# Designing a minibinder for a DUF465 protein

The target is a DUF465 domain-containing protein from Gammaproteobacteria.

Target sequence: MQVIKIARLLGKYLERGRQRGKDELEAIDQLLHRLEGRRDHLQHRLLTEKRACKQKRLKAELKIVEMKLKKGMKRRQAFSKVEHR

Starting binder: SDLEGLPADELVRVFKDGLERYGREYAELAAGTGSPRAAAFFREESAEDEEIAAALRELLRERAARRKDGRKARESDDEDREIYEALRRLADS

Folding the sequences together gives this model.
């Protein structure tokens, strides 16, 4: 009876700790997923766009999302480093 | 290079609209995360995006006002070159 209560309490604390570490990486991975989806969408539109002015606009939008991806990936690496302490 | 293929005002508008979108998305993520480190990053990025977007919005307003006044084309060409360079540096940052 006492062992079951201890096991239940330990499971609660282990899940809480794991959830915190997971929340950091999940948050940045959610960002990266959105940015990658946006990049893929813009790349697809660029492949099908025939008007030169819109192609140039799409290329500019791609540069912006690539900048945000670079920053997000760099931050994810930093979060992952702390996780492995 | 490819950025200079757009008129300067259009390029500024593309960057302004993009940074406004990303600023909102980072703010949403900051509000929705339980991680203090991730929230701090998202808030910092949102604030930077919004500040730059606000500056670009004001630049567009000033340029539109100057066009109504018939300002000199030579000054506009020099400013266009400065705009391209600034936005290129931003994209490469």
């Amino acid at each position: 009876m006492q062992v079951i209560k201890i096991a239940r309490l330990l499971g609660k604390y282990l899940e809480r700790g794991r959830q915190r570490g997971k929340d950091e990486l999940e948050a940045i991975d959610q960002l990266l997923h959105r940015l990658e989806g946006r990049r893929d969408h813009l790349q697809h539109r660029l492949l099908t766009e025939k008007r030169a002015c819109k192609q140039k606009r799409l290329k500019a939008e791609l540069k912006i999302v690539e900048m945000k991806l670079k920053k997000g990936m760099k931050r994810r690496q930093a979060f992952s480093k702390v996780e492995h302490r | 290079s490819d950025l200079e293929g757009l008129p300067a005002d259009e390029l500024v508008r593309v960057f302004k609209d993009g940074l406004e979108r990303y600023g909102r998305e980072y703010a949403e993520l900051a509000a929705g995360t339980g991680s203090p480190r991730a929230a701090a990053f998202f808030r910092e990025e949102s604030a930077e995006d919004e500040e730059i977007a606000a500056a670009l919005r004001e630049l567009l307003r000033e340029r539109a006002a100057r066009r109504k006044d018939g300002r000199k084309a030579r000054e506009s060409d020099d400013e266009d070159r400065e705009i391209y360079e600034a936005l290129r540096r931003l994209a490469d940052s």

Every structure and every verdict on binding here is computed, not measured.

## 1. L3F and L29Y

What happens with two new aromatics, L3F in the binder's opening loop and L29Y in helix 1? The candidate is predicted to bind worse. Phe3 keeps leucine's contacts with target Ala60 and Lys63, but Tyr29 leaves target Gln30 and Leu31 to pack against and hydrogen-bond with Arg34. The binder shifts, perhaps to accommodate the larger rings. Neither change is kept.

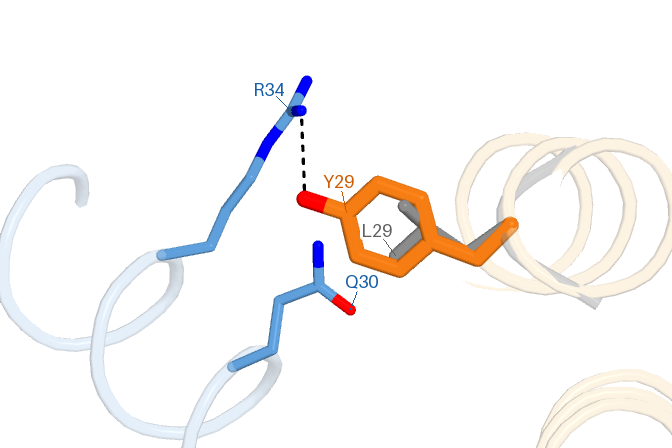
L29Y near target Gln30 and Arg34, with the old binder laid onto the new pose (old side chain gray, new orange, target residues blue). Throughout, dashed lines are the polar contacts of just the one model drawn; the text goes by what most predictions agree on, which may be fewer bonds.

## 2. Y22I and R37I

Can isoleucine serve in helices 1 and 2, through Y22I and R37I? The pair is predicted to be tolerated, without gain, so the starting design remains the current lead. Ile22 holds target Leu35 and Lys68 but loses Ile64 and Val65. Position 37 trades target Phe79 and a salt bridge to Glu24 for Arg20 and Asp23. In the shifted complex, binder Leu19 reaches target Ile64, possibly compensating.

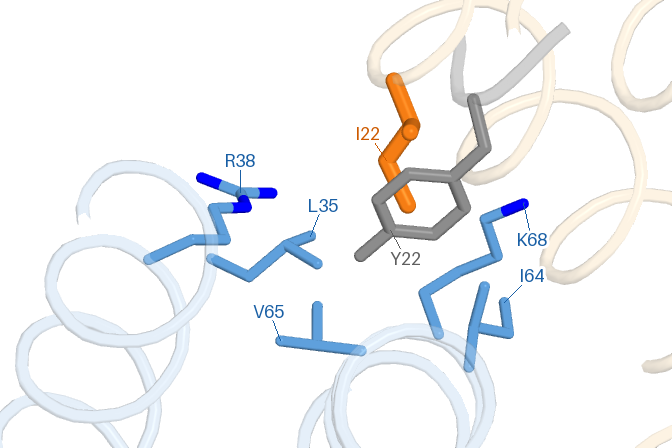
Y22I among target Leu35, Arg38, Ile64, Val65 and Lys68.

## 3. E45Y and D49Q

What if E45Y and D49Q remove two charges from helix 2? A large predicted loss follows, and both are dropped. Glu45 forms salt bridges with target Lys68 and Lys71, and Asp49 with Lys68, whereas the candidate cannot be placed reliably on the target. These lysines probably need an acidic partner.

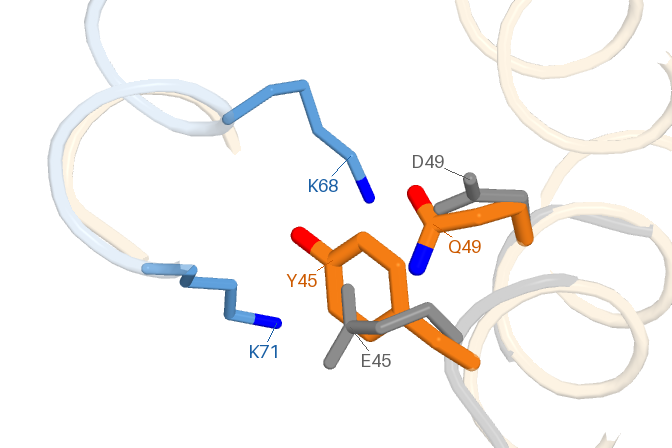
E45Y and D49Q laid onto the earlier pose, beside target Lys68 and Lys71.

## 4. G18S

Does a small addition to helix 1, G18S, matter? It is expected to enhance affinity, and the candidate becomes the current lead. Glycine makes no lasting contact, while serine rests against target Ile64. It may fill a small gap, and replacing flexible glycine may also steady the helix.

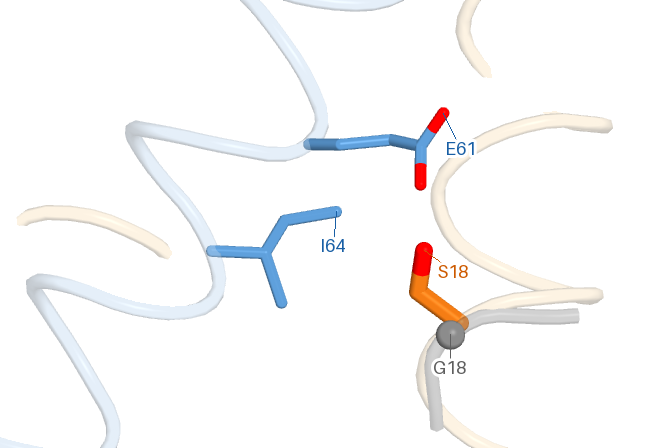
G18S beside target Glu61 and Ile64.

## 5. E48Q and A91L

How about E48Q in helix 2 with A91L in helix 3? This is predicted to be advantageous, and both carry forward. Gln48 gives up a salt bridge to target Lys71. Where alanine only grazes target Met67, Leu91 packs against Lys63 and Ile64. The added nonpolar contact plausibly outweighs the lost charge pair, though neither change is tested alone.

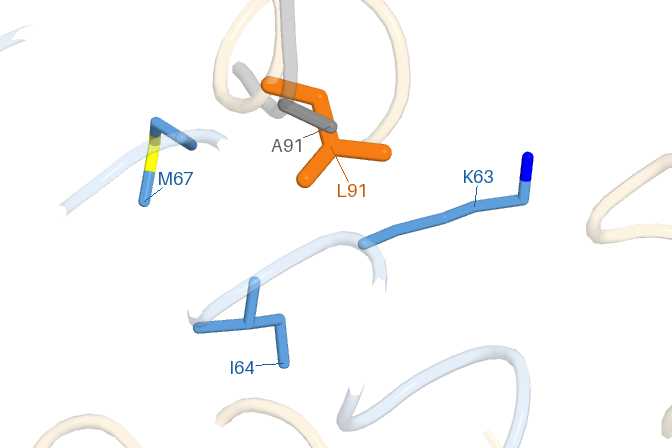
A91L with target Lys63, Ile64 and Met67.

## 6. L3K

What does a positive charge, L3K, do in the opening loop? It is expected to hurt, and the current lead stands. Leucine lies against target Lys63, but lysine finds no stable partner. Repulsion from this lysine-rich stretch of the target is a reasonable explanation.

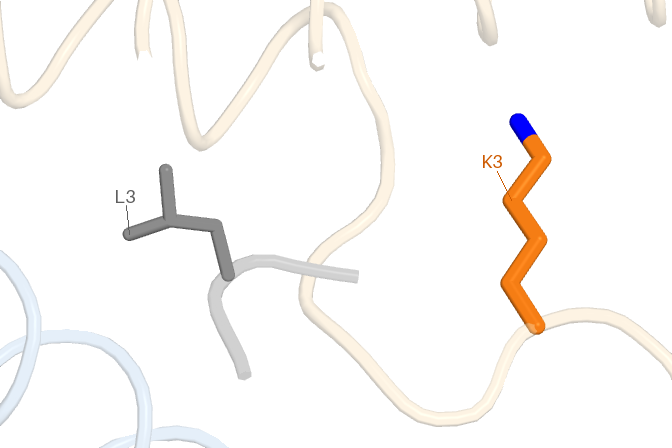
L3K, with the old binder laid onto the new pose and no target residue close enough to draw.

## 7. L3I and L6F

Suppose that loop takes L3I and L6F instead? Predicted binding is about the same, and neither is adopted. Ile3 still meets target Lys63, and Phe6, like leucine, lies against Lys56 and Arg57. The long carbon stems of these basic residues seem to accept more than one hydrophobic shape.

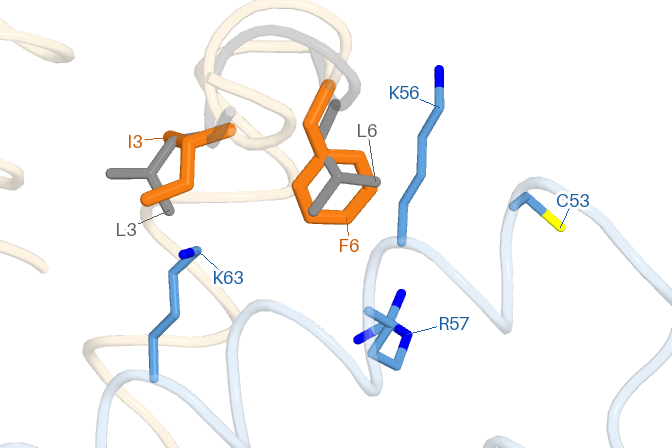
L3I and L6F near target Cys53, Lys56, Arg57 and Lys63, with the old binder laid onto the new pose.

## 8. R37Y and F41W

How does helix 2 respond to R37Y and F41W? The candidate is predicted to bind better and becomes the current lead. Tyr37 loses arginine's contact with target Phe79 and its salt bridge to Glu24, but still packs against Glu24 and adds Arg20. Trp41 keeps target Ile28 and Arg75 and also reaches Leu31. Broad rings may cover this surface better, even though binder Glu45 loses its bridge to target Lys68. The credit belongs to the pair.

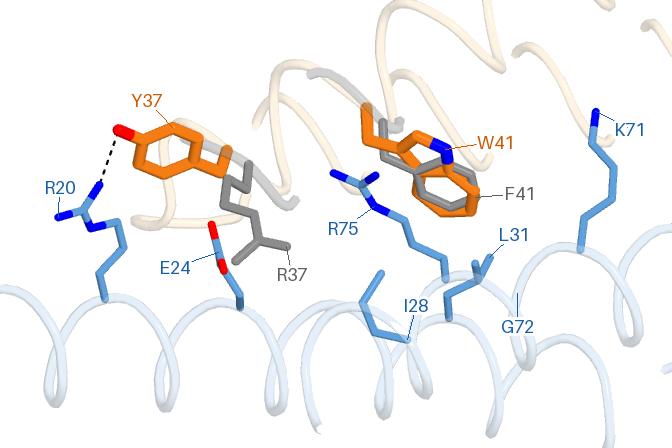
R37Y and F41W with target residues including Arg20, Glu24, Ile28, Leu31 and Arg75.

## 9. F15I and E25S

What comes of shrinking two helix 1 side chains with F15I and E25S? The result is a predicted loss, so neither stays. Ile15 still touches target Ile64, and Ser25 hydrogen-bonds to Arg34, which glutamate hardly reaches. Those contacts do not explain the outcome, but binder Tyr22 also loses its packing and hydrogen bond with target Arg38, which may contribute.

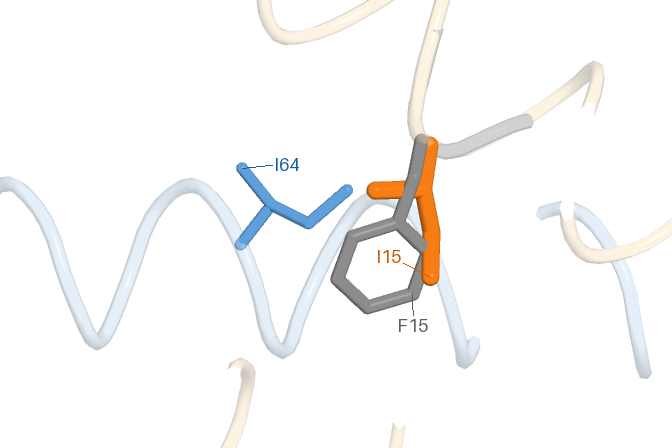
F15I beside target Ile64.

## 10. E10D and L19R

And E10D with L19R, also in helix 1? Together they are predicted to be very damaging and are discarded. Glu10 forms a salt bridge with target Arg57, which the shorter aspartate scarcely reaches. Leu19 brushes target Lys68, while Arg19 has no settled contact. The binder shifts, and its Tyr22 loses target Ile64 and Val65. Either the shortened acid or a new positive charge near a basic surface could be responsible.

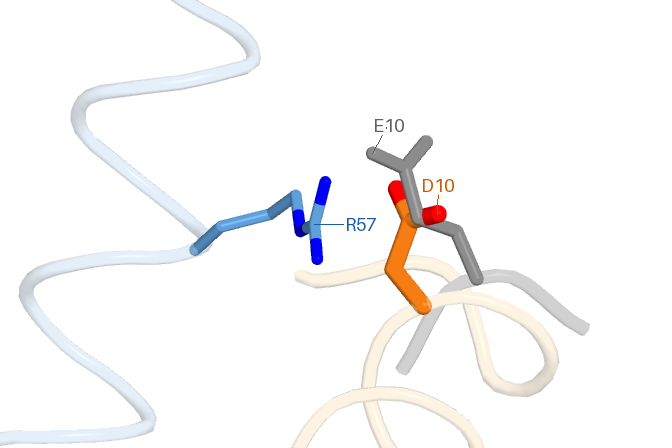
E10D beside target Arg57.

## 11. L19S and L29A

What if helix 1 exchanges two leucines through L19S and L29A? This is expected to reduce affinity sharply, and both leucines stay. Leu29 spans target Gln30, Leu31 and Arg34, while Leu19 only skims Lys68. Without them, no dependable bound arrangement emerges. Alanine is probably too short to cover that patch, and Leu19 might support the binder's own fold.

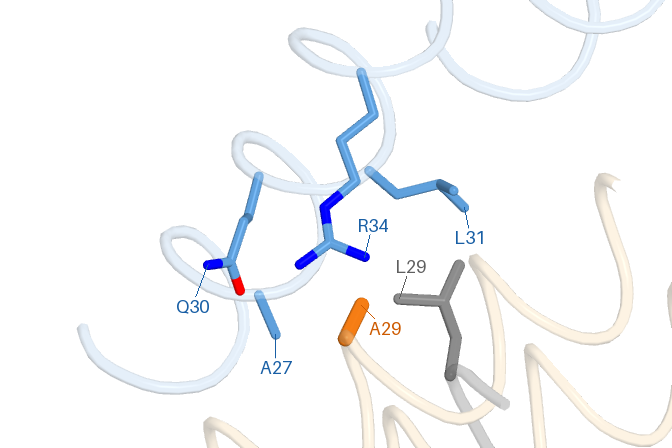
L29A with target Ala27, Gln30, Leu31 and Arg34.

## 12. L3A and L19A

Can alanine stand in at the loop and helix 1, as L3A and L19A? The candidate is predicted to bind worse and is set aside. The leucines make only glancing contact, with target Lys63 and Lys68 respectively, and the alanines make none that persists. The cost may be indirect, since binder Tyr22 loses target Ile64 and its hydrogen bond to Arg38.

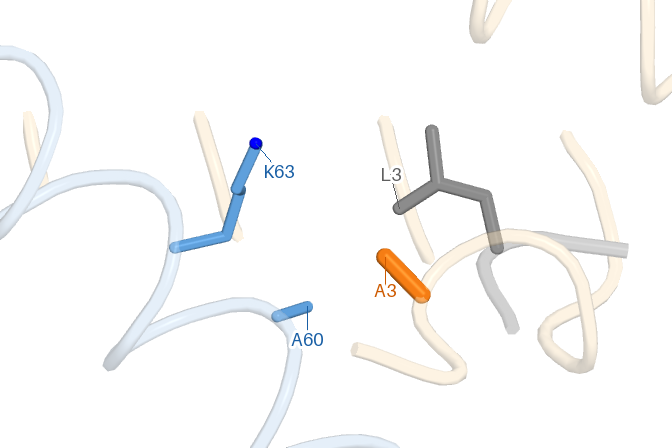
L3A near target Ala60 and Lys63.

## 13. L6F

What does the loop change L6F do alone? It is predicted to be neutral, leaving the current lead in place. Either side chain packs against target Lys56 and Arg57. Binder Gly5 loses its backbone hydrogen bond to Lys56, and binder Glu10 its salt bridge to Arg57, perhaps offset by new packing against target Ala60 and Lys63.

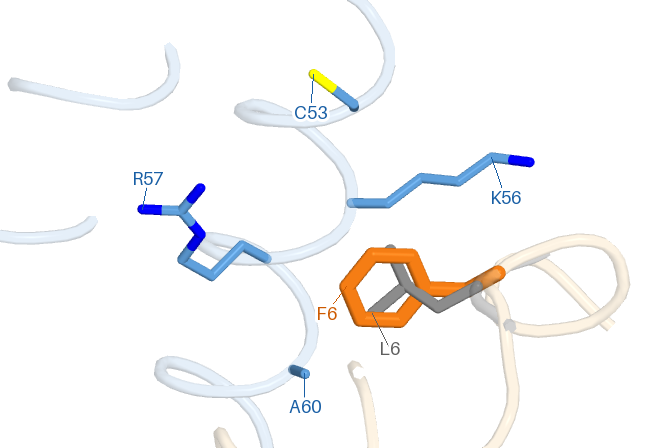
L6F among target Cys53, Lys56, Arg57 and Ala60.

## 14. L6A and A38G

What about going smaller, with L6A in the loop and A38G in helix 2? The predicted loss is large, and neither is retained. Ala6 loses target Arg57 and hardly meets Lys56. Position 38 has only faint contacts before and after. Lost loop packing is a plausible cause, but glycine may also loosen helix 2.

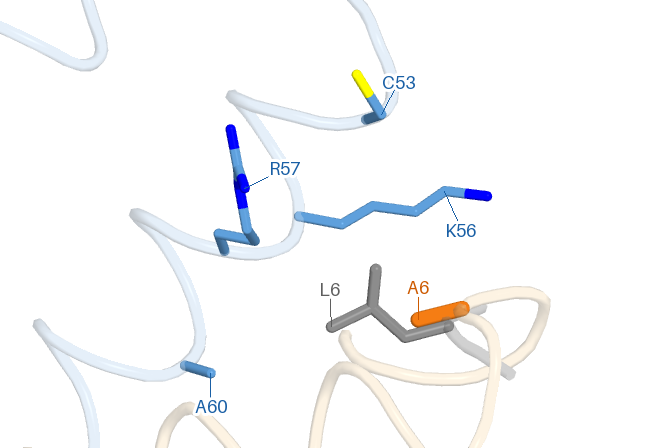
L6A among target Cys53, Lys56, Arg57 and Ala60.

## 15. Y22F

Does removing one hydroxyl from helix 1, by Y22F, make a difference? It is expected to hurt, so tyrosine stays. Phenylalanine keeps target Leu35, Ile64, Val65 and Lys68, but loses both the packing and the hydrogen bond with Arg38. That link appears valuable in the current lead. The starting design lacks it, which may help explain why Y22I is tolerated there alongside R37I.

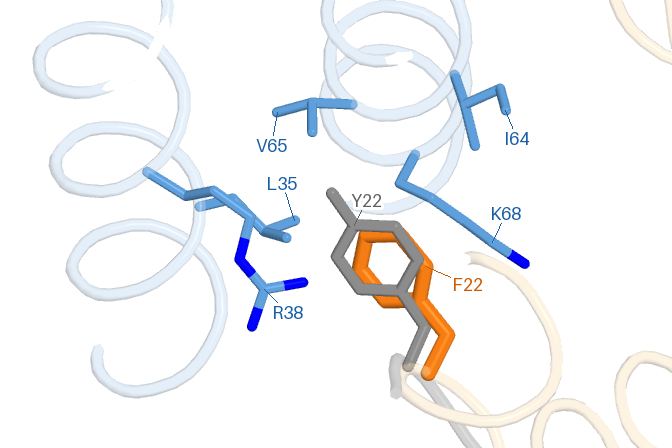
Y22F among target Leu35, Arg38, Ile64, Val65 and Lys68.

## 16. E10W and Y22D

How does helix 1 fare with E10W and Y22D? The candidate is predicted to bind far worse and is not kept. The changes remove the acid paired with target Arg57 and the ring lying against Leu35, Ile64 and Val65, and the modelled complex is too uncertain to show new contacts. Burying aspartate among those nonpolar residues would probably be costly, though the tryptophan may contribute too.

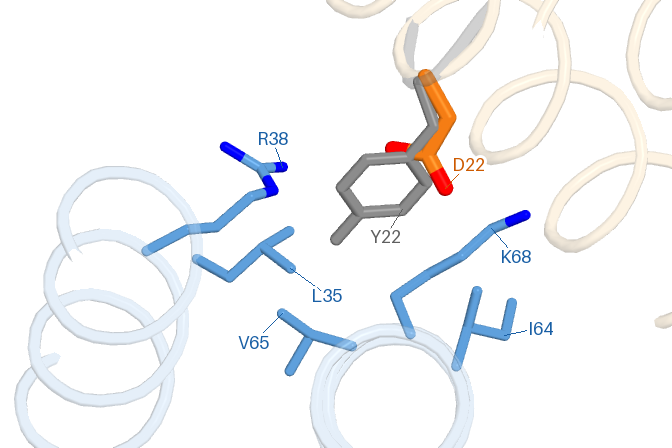
Y22D laid onto the earlier pose, among target Leu35, Arg38, Ile64, Val65 and Lys68.

## What does this target want?

The best design is candidate 8, which carries G18S, R37Y, F41W, E48Q and A91L. It is predicted to bind far better than the start, with a confidently modelled interface.

Final binder: SDLEGLPADELVRVFKDSLERYGREYAELAAGTGSPYAAAWFREESAQDEEIAAALRELLRERAARRKDGRKARESDDEDREIYEALRRLLDS

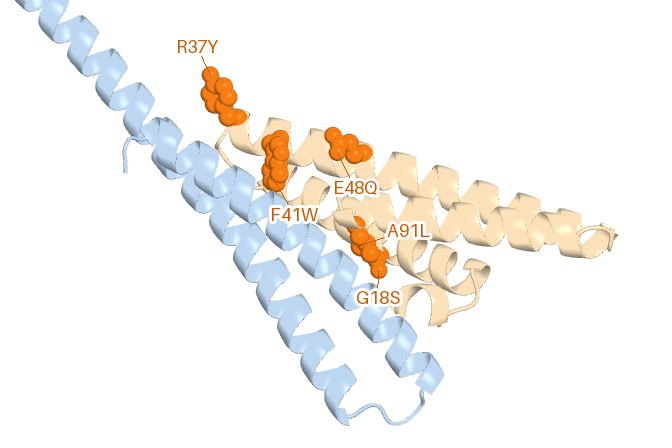
The final complex, with the target pale blue, the binder pale orange and side chains that differ from the start as orange spheres.

The predictions favor covering two nonpolar patches on the target's helices. Around target Ile64, they favor binder Phe15, a small serine at 18, leucine at 91 and tyrosine at 22, whose hydroxyl also reaches target Arg38. Around target Ile28 and Leu31, the binder offers bulky Tyr26, Leu29, Trp41 and Phe42, with Tyr37 extending the cover to target Arg20 and Glu24. In the opening loop, leucine or phenylalanine suits position 6, and leucine or isoleucine position 3.

Acids complement the surrounding positive charges: binder Glu10, Glu28, Glu45 and Asp49 pair with target Arg57, Arg34, Lys71 and Lys68 respectively. The acid at binder position 48 appears dispensable, at least alongside Leu91.

The predictions disfavor lysine at 3 and removing the hydroxyl at 22. From paired changes, where blame is less certain, they also disfavor neutralizing 45 and 49 together, trimming the leucines at 6, 19 and 29, and putting a charge at 19 or 22.